Designing a nanobody against metallo-beta-lactamase domain-containing protein 1

The target is metallo-beta-lactamase domain-containing protein 1 from Sauria, or possibly one domain of it. The binder is a 117-residue nanobody.

Target sequence: MPRGVRTSPLGAREVAGAPYTLRVLQEGYCCPQPNGAFRADGSVTLVWGGPVTALVDTGGPWDRQRLVSLLAERGLSPDDVTHVVCTHGHSDHVGNINLFPAATLLVGHDLSRGDGCYLPHDLAKGCPYVLHPGRLEVVATPGHTIDHVSVVVRDTSLGTVVVAGDLFEREEDEEEWRASSEDPARQEQSRRRVMAVADVIVPGHGPPFRVFRERGDGKVPWEEDDEGNATAGGGPKGHGDIPRGDVTPGDVPEEEGNGTGNDPKP

Starting binder: QVQLAESGGGLVQPGGSLRLSCSASGGVFRMSFMGWYRQAPGKQRELVASIITGREIETNYADSVKGRFTISRDNVEKRVYLEMNNLKPEDTAVYYCNAGSKHKSYWGQGTQVTVSS

The predicted pose of the binder on its target:
Amino acid sequence: MPRGVRTSPLGAREVAGAPYTLRVLQEGYCCPQPNGAFRADGSVTLVWGGPVTALVDTGGPWDRQRLVSLLAERGLSPDDVTHVVCTHGHSDHVGNINLFPAATLLVGHDLSRGDGCYLPHDLAKGCPYVLHPGRLEVVATPGHTIDHVSVVVRDTSLGTVVVAGDLFEREEDEEEWRASSEDPARQEQSRRRVMAVADVIVPGHGPPFRVFRERGDGKVPWEEDDEGNATAGGGPKGHGDIPRGDVTPGDVPEEEGNGTGNDPKP
Amino acid sequence: QVQLAESGGGLVQPGGSLRLSCSASGGVFRMSFMGWYRQAPGKQRELVASIITGREIETNYADSVKGRFTISRDNVEKRVYLEMNNLKPEDTAVYYCNAGSKHKSYWGQGTQVTVSS
Repeated sequence: MPRGVRTSPLGAREVAGAPYTLRVLQEGYCCPQPNGAFRADGSVTLVWGGPVTALVDTGGPWDRQRLVSLLAERGLSPDDVTHVVCTHGHSDHVGNINLFPAATLLVGHDLSRGDGCYLPHDLAKGCPYVLHPGRLEVVATPGHTIDHVSVVVRDTSLGTVVVAGDLFEREEDEEEWRASSEDPARQEQSRRRVMAVADVIVPGHGPPFRVFRERGDGKVPWEEDDEGNATAGGGPKGHGDIPRGDVTPGDVPEEEGNGTGNDPKP
Repeated sequence: QVQLAESGGGLVQPGGSLRLSCSASGGVFRMSFMGWYRQAPGKQRELVASIITGREIETNYADSVKGRFTISRDNVEKRVYLEMNNLKPEDTAVYYCNAGSKHKSYWGQGTQVTVSS
């Protein structure tokens, strides 16, 4: 955990906002089995309320019927989803992209829309793919895979929410992610950039969590850092600085990853 | 990068004991699954023992070694051990340390255990 930053479980699956509300339809997990296998699935997150209805990740192929049912509980069919963003191309994140043939589809850096039309973008150059200016965008967060992306949702009731994918496996994983990473040094840089700006993170394989920073600025989230030396500012914030009325009940903090869009990297 | 290295193999008489050690570097020691596998000549590699670290520690063993083998870990030394007691000729194999994730499986180079009179 970077100095001056701490986290806690969100304790909820939904974050209201204007125009965008976000809901984790499916919490990811990763459970090792006694025989050396793993049971795992990716988080699936819905963002709606404005002109964009976005689904971030689609689970694994085994989730097809459940995903349709979860959307229906929100009054949606797959045809109501305007954008599908898969944070990366692993099978537990892309498993149901075929349900959304009319949507604009982004799989990592692979941007397309209906009828097989592939579109240009500048994600590899560090330029966000903007879904709604100032509110909703996709940013490159390389490391877990070279073409990994995350979704940033601004102006929610809890501030900035980042749907991170496997940039963060789960809240408590401070080191294990390195072993699953295509480029741990790049992932560390991406992690730091997200931790500098996010107020809530939806990880790839665990429940959402809150991020608290002591007077951190979050103002230069995408600094260049070839060695992972970029940091968000911030020192400790003492108990006597507890803000009045600027946190929601139950959310009060208590005391105390260029890249190209390709998997091969020589 | 992740690396695993086994040691402690050797030649032992039936009924004897050996302790295998696996050192881990990188993030692999903090992975939730680690295990010992073995492969005898002409046979497929088989899981011998595993240790899963989470809220609680869970250990599992192949039926052929239950009561004779014990897997453990040392968080200070970043090692996983296999204590092998009452060894039998059928335990003769190359023993491999393993750490796994859903995307990758990490293996050591193996250490030979030979049980013969």

The site on the target includes a strand-and-loop segment from C30 to A40, a polar cluster of H90, D92, H144, D166, E169 and H205, and a partly helical stretch from E175 to E182. Residues are numbered sequentially along each chain, not by an antibody scheme, and mutations always refer to the binder.

Every structure and binding change here comes from a model's prediction for that variant, and none is measured. Each candidate is built on the running best and compared with it, beginning with the starting binder.

1. In CDR3, binder G100 only grazes target F38, while binder Y106 rests on target A179 and hydrogen-bonds to its backbone. Are G100->I and Y106->I bad news for binding? Prediction: yes, binding suffers badly. The model cannot place this candidate with confidence, so there are no new contacts to read. Isoleucine cannot make tyrosine's side-chain hydrogen bond and may crowd the space at 100, but either mutation could be responsible.

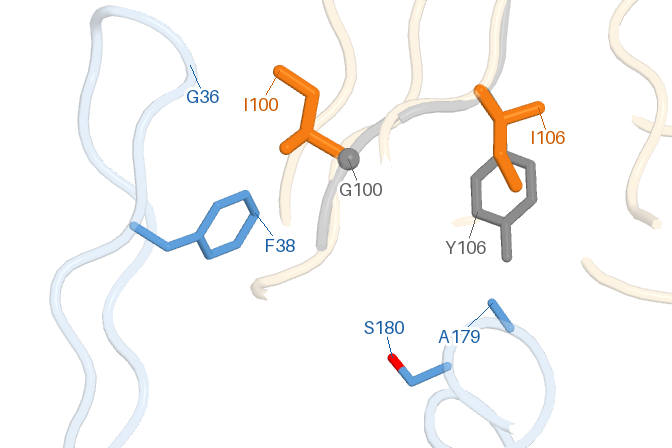
G100->I and Y106->I are laid onto the earlier pose near target F38 and A179, with old side chains gray, new ones orange and target residues blue. In every panel, a dashed line is a polar contact in that particular model; the text follows the consensus of the predictions, so the two can differ.

2. In CDR1, binder G27 brushes target E175 and E176, and binder F33 lies against target G36. How would you characterise the effect of G27->V with F33->Q? Prediction: unfavourable, as binding declines. V27 meets target R178 and A179, while Q33 touches target P32, G36 and F38 and hydrogen-bonds to the G36 backbone. However, binder M31 and S32 lose target E176, and binder I52 loses target Q33. The new contacts apparently do not repay those losses.

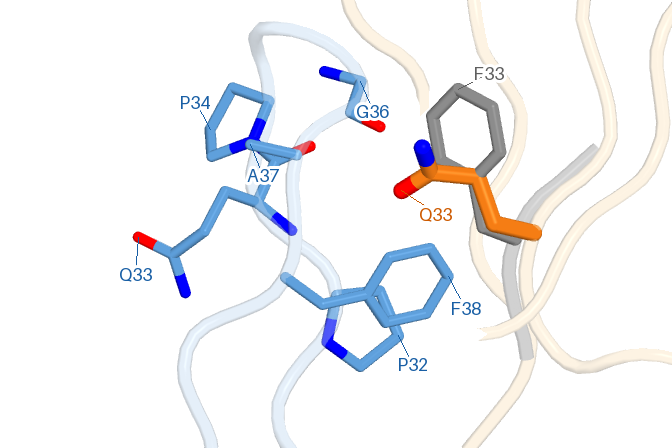
F33->Q is shown beside target P32, G36 and F38.

3. Binder M31 in CDR1 sits against target E176 and A179, and binder S50 in CDR2 hydrogen-bonds to the backbone of target P34. Do M31->N and S50->I do anything to binding? Prediction: yes, they weaken it. N31 keeps only E176, and I50 merely skims target P34 to G36. The binder shifts, gaining a salt bridge from its K78 to target E175 but losing contacts with target N35 and H205. Removing the serine hydroxyl may unseat it, though that mutation is not tested alone.

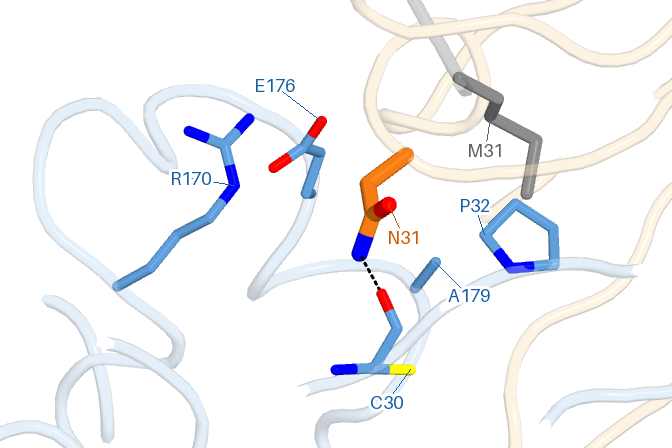
M31->N is shown near target E176 and A179.

4. Binder F33 rests on target G36, and binder G100 has only a faint contact with target F38. Do F33->V and G100->R make the binder stick better? Prediction: no, they make binding worse. Both new side chains reach F38, and R100 also meets G36, but the pose moves. Hydrogen bonds to target E176 and A179 disappear, and binder R30 ends up near the like charge of target R178. Fitting in a long arginine may be what displaces the loops.

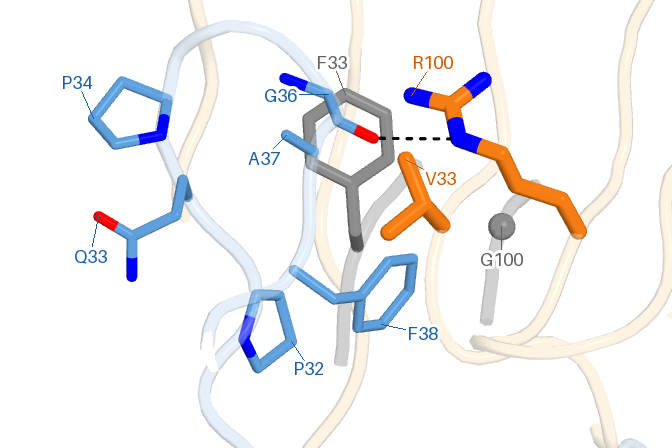
F33->V and G100->R are shown near target G36 and F38.

5. Binder S50 hydrogen-bonds to the target P34 backbone, and binder S101 in CDR3 to target S180. Does the variant with S50->Y and S101->N bind more tightly than the running best? Prediction: no, far less tightly. No reliable docking emerges. Both mutations enlarge a small hydrogen-bonding residue, so crowding is a plausible cause, particularly from the tyrosine ring.

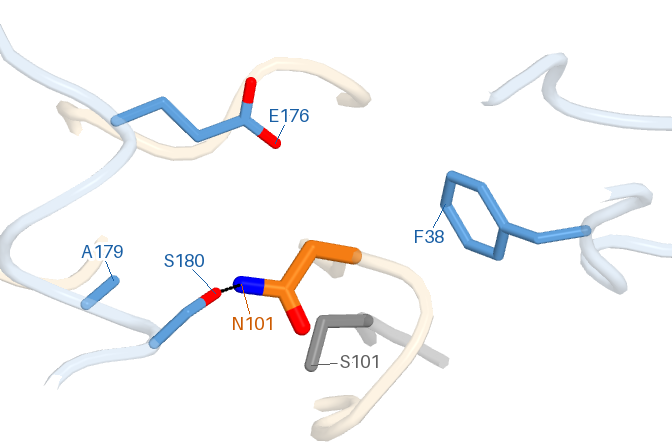
S101->N is shown near target E176, A179 and S180.

6. The same binder serines hold target P34 and S180. Do S50->R and S101->G spell trouble for binding? Prediction: yes, binding suffers severely. The model again finds no placement it trusts. Arginine may be too long for position 50, and glycine has no hydroxyl to offer S180. Every replacement of S50 so far is bulkier and fares worse, although each comes with a second mutation.

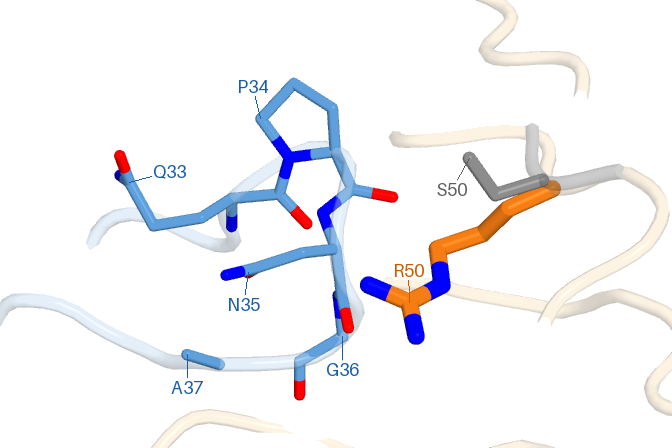
S50->R is laid onto the earlier pose beside target P34, N35 and G36.

7. In CDR3, binder K102 lies along target C30, F38, A40 and H205 and forms a salt bridge with target D166. Binder H103 leans on and hydrogen-bonds to target H90. What is the effect of K102->Y with H103->V? Prediction: very unfavourable, with a steep fall in binding. Y102 keeps the packing and hydrogen-bonds to D166 and H205, while V103 touches H90 and target S180. The salt bridge and the hydrogen bond to H90 are gone, suggesting that packing cannot replace charged and polar partners in this cluster.

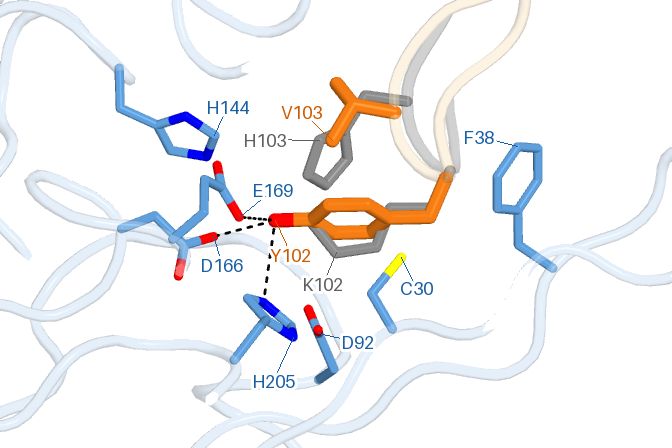
K102->Y and H103->V are shown among target F38, D92, D166 and H205.

8. In CDR1, binder R30 rests on target E175, while binder S32 touches target P32 and makes a backbone hydrogen bond with target E176. Do R30->G and S32->A change binding at all? Prediction: not really, they are about neutral. G30 makes a backbone hydrogen bond with E175, and A32 still touches P32 but loses the bond to E176. Binder F33 gains target F38, while binder M31 loses E176. Neither original side chain seems essential, although opposing effects could cancel.

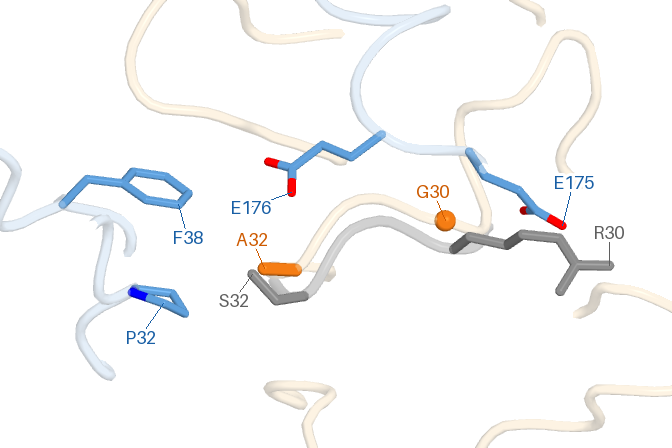
S32->A and R30->G are shown near target P32, E175 and E176.

9. Binder M31 contacts target E176 and A179, and binder F33 covers target G36. Would M31->H with F33->N help the binder hold on? Prediction: no, binding becomes much worse. The complex is too uncertain to show contacts. A small polar asparagine may be a poor substitute for a flat ring against the target's glycine, but the histidine could also be to blame.

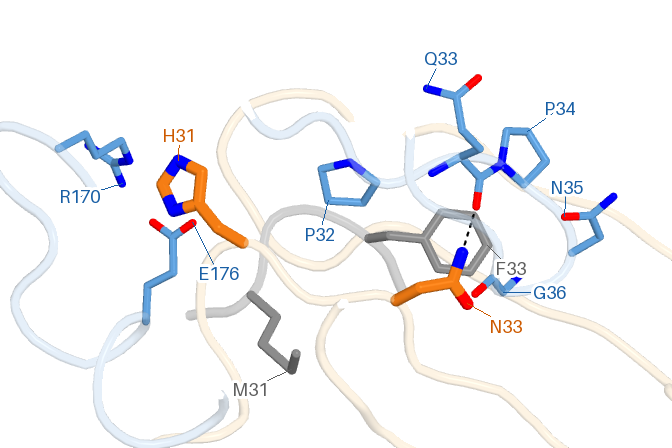
F33->N and M31->H are shown near target P32, G36 and E176.

10. Binder S32 meets target P32 and E176, and binder H103 both touches and hydrogen-bonds to target H90. Does the S32->P, H103->D variant bind more tightly than the running best? Prediction: yes, more tightly. The new proline packs against target P32 and F38, and D103 keeps the hydrogen bond to H90. Binder F33 gains F38, and binder K102 gains a hydrogen bond to target H205. Proline may steady CDR1 against a nonpolar patch. D103 lies near the like charges of target D166 and E169, a drawback the pair evidently absorbs. Both mutations enter the running best.

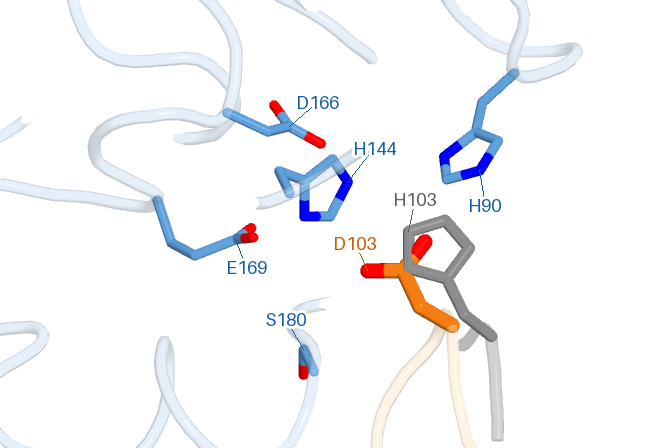
H103->D is shown near target H90, D166 and E169.

11. Binder P32 now sits against target P32 and F38, and binder D103 hydrogen-bonds to target H90 close to the acidic D166 and E169. Are P32->A and D103->N bad news for binding? Prediction: yes, binding suffers greatly. A32 no longer reaches F38. N103 touches H90 but hydrogen-bonds to the target S180 backbone instead, and binder K102 loses its bond to target H205. Removing the apparent charge repulsion does not rescue this pair, which suggests that the proline, the bond to H90, or both matter more.

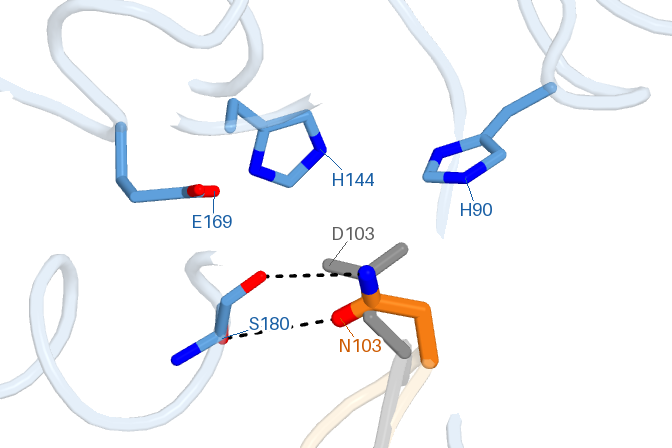
D103->N is shown near target H90, E169 and S180.

12. Binder G100 is just within reach of target F38, and binder S101 hydrogen-bonds to target S180. How would you describe the effect of G100->A with S101->T? Prediction: favourable, as binding improves. A100 packs against F38, and T101 keeps the S180 bond while touching target E176 and A179. Binder V28 and F29 also pick up contacts with target E175. Each mutation adds just a methyl group, probably filling space where the earlier isoleucine, arginine and asparagine fit less well. Both are carried forward.

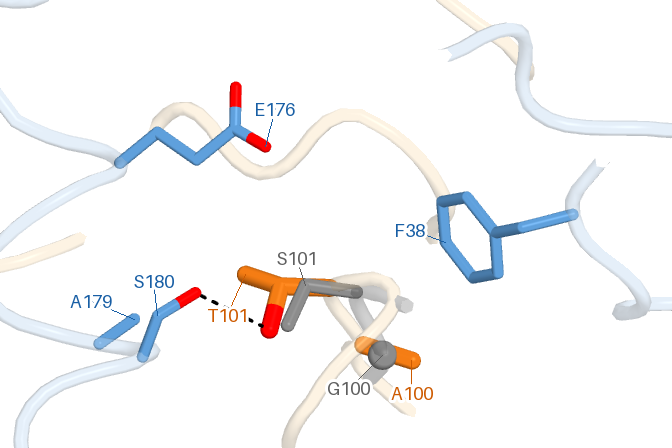
S101->T and G100->A are shown near target F38, A179 and S180.

13. In the running best, binder R30 lies against target E175 and makes a backbone hydrogen bond with it, while binder M31 touches target A179. Do R30->Y and M31->A make any difference to binding? Prediction: yes, they strengthen it. Y30 packs on E175, and A31 hardly reaches A179. Binder V28 and F29 lose their recent contacts, while binder T101 settles against target S180 and binder D103 against target H90. The CDR1 contacts do not explain the gain, though CDR3 may be seated better. Both mutations join the running best.

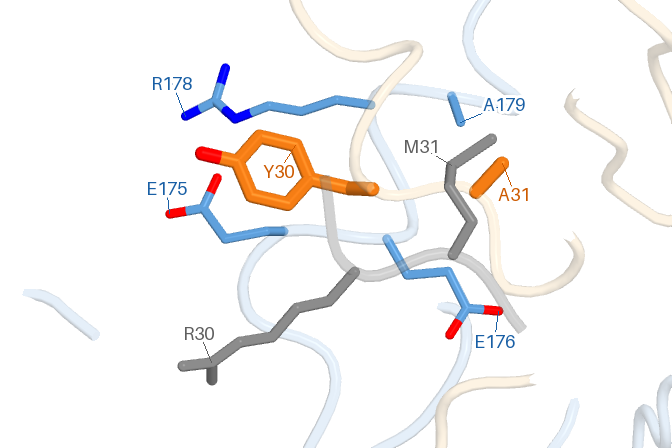
R30->Y and M31->A are shown near target E175 and A179.

14. Binder R55 in CDR2 has no lasting contact with the target. Binder K102 lies along target F38, A40 and H205, and its salt bridge is now with target D92. Do R55->N and K102->F make the binder stick better? Prediction: no, they make binding far worse. N55 also stays clear of the target. F102 touches target C30, F38 and A40 but loses H205 and the salt bridge, and binder D103 lets go of target H90. As with tyrosine earlier, losing the positive charge at 102 is the likeliest cause.

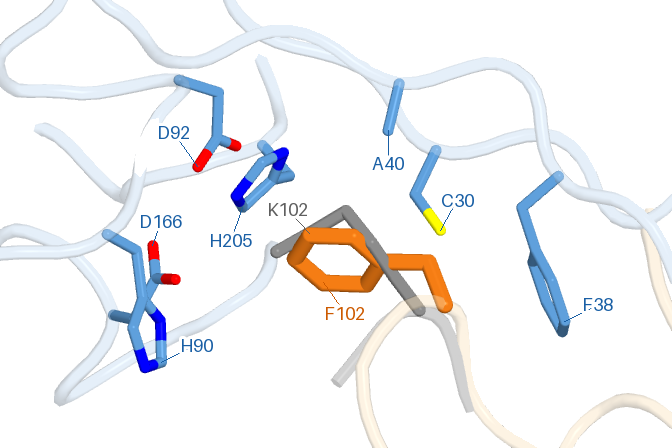
K102->F is shown among target F38, D92, D166 and H205.

The overall best is candidate 13, carrying R30->Y, M31->A, S32->P, G100->A, S101->T and H103->D. Its interface is modelled with confidence, and it is predicted to bind far better than the starting binder.

Final binder: QVQLAESGGGLVQPGGSLRLSCSASGGVFYAPFMGWYRQAPGKQRELVASIITGREIETNYADSVKGRFTISRDNVEKRVYLEMNNLKPEDTAVYYCNAATKDKSYWGQGTQVTVSS

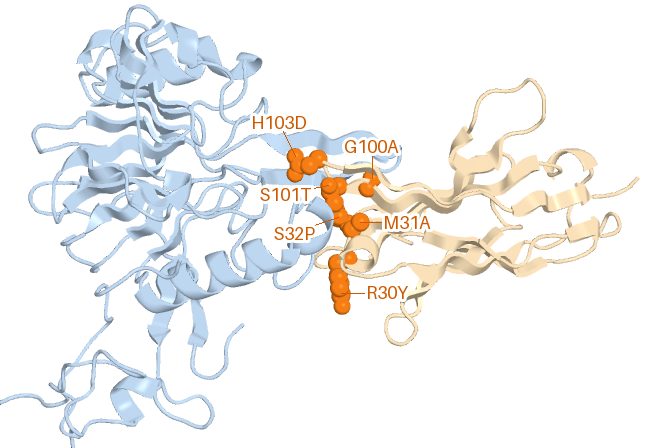
The final complex shows the target in pale blue and the binder in pale orange, with side chains that differ from the start as orange spheres.

What does this target want from a binder? Because the mutations come in pairs, preferences at single positions are inferences. In CDR3, the predictions favor lysine at 102, whose chain can lie along target F38 while its charge reaches D92 or D166. They favor a hydrogen-bond partner for target H90 at 103, with aspartate in the best design. Modest side chains suit 100 and 101: alanine against target F38, and threonine bonding to target S180. Binder K104 and Y106 hold the target backbone at S181 and A179.

Against the target's P32 to F38 segment, the predictions favor proline at binder position 32, phenylalanine at 33 and a small hydroxyl side chain at 50, supported by binder L47, I52 and N60. Position 30 is more forgiving, and tyrosine there works well with alanine at 31. The changes to avoid are bulky residues at 50 or 100, loss of the hydroxyl at 101, loss of the ring at 33, and an uncharged aromatic in place of K102.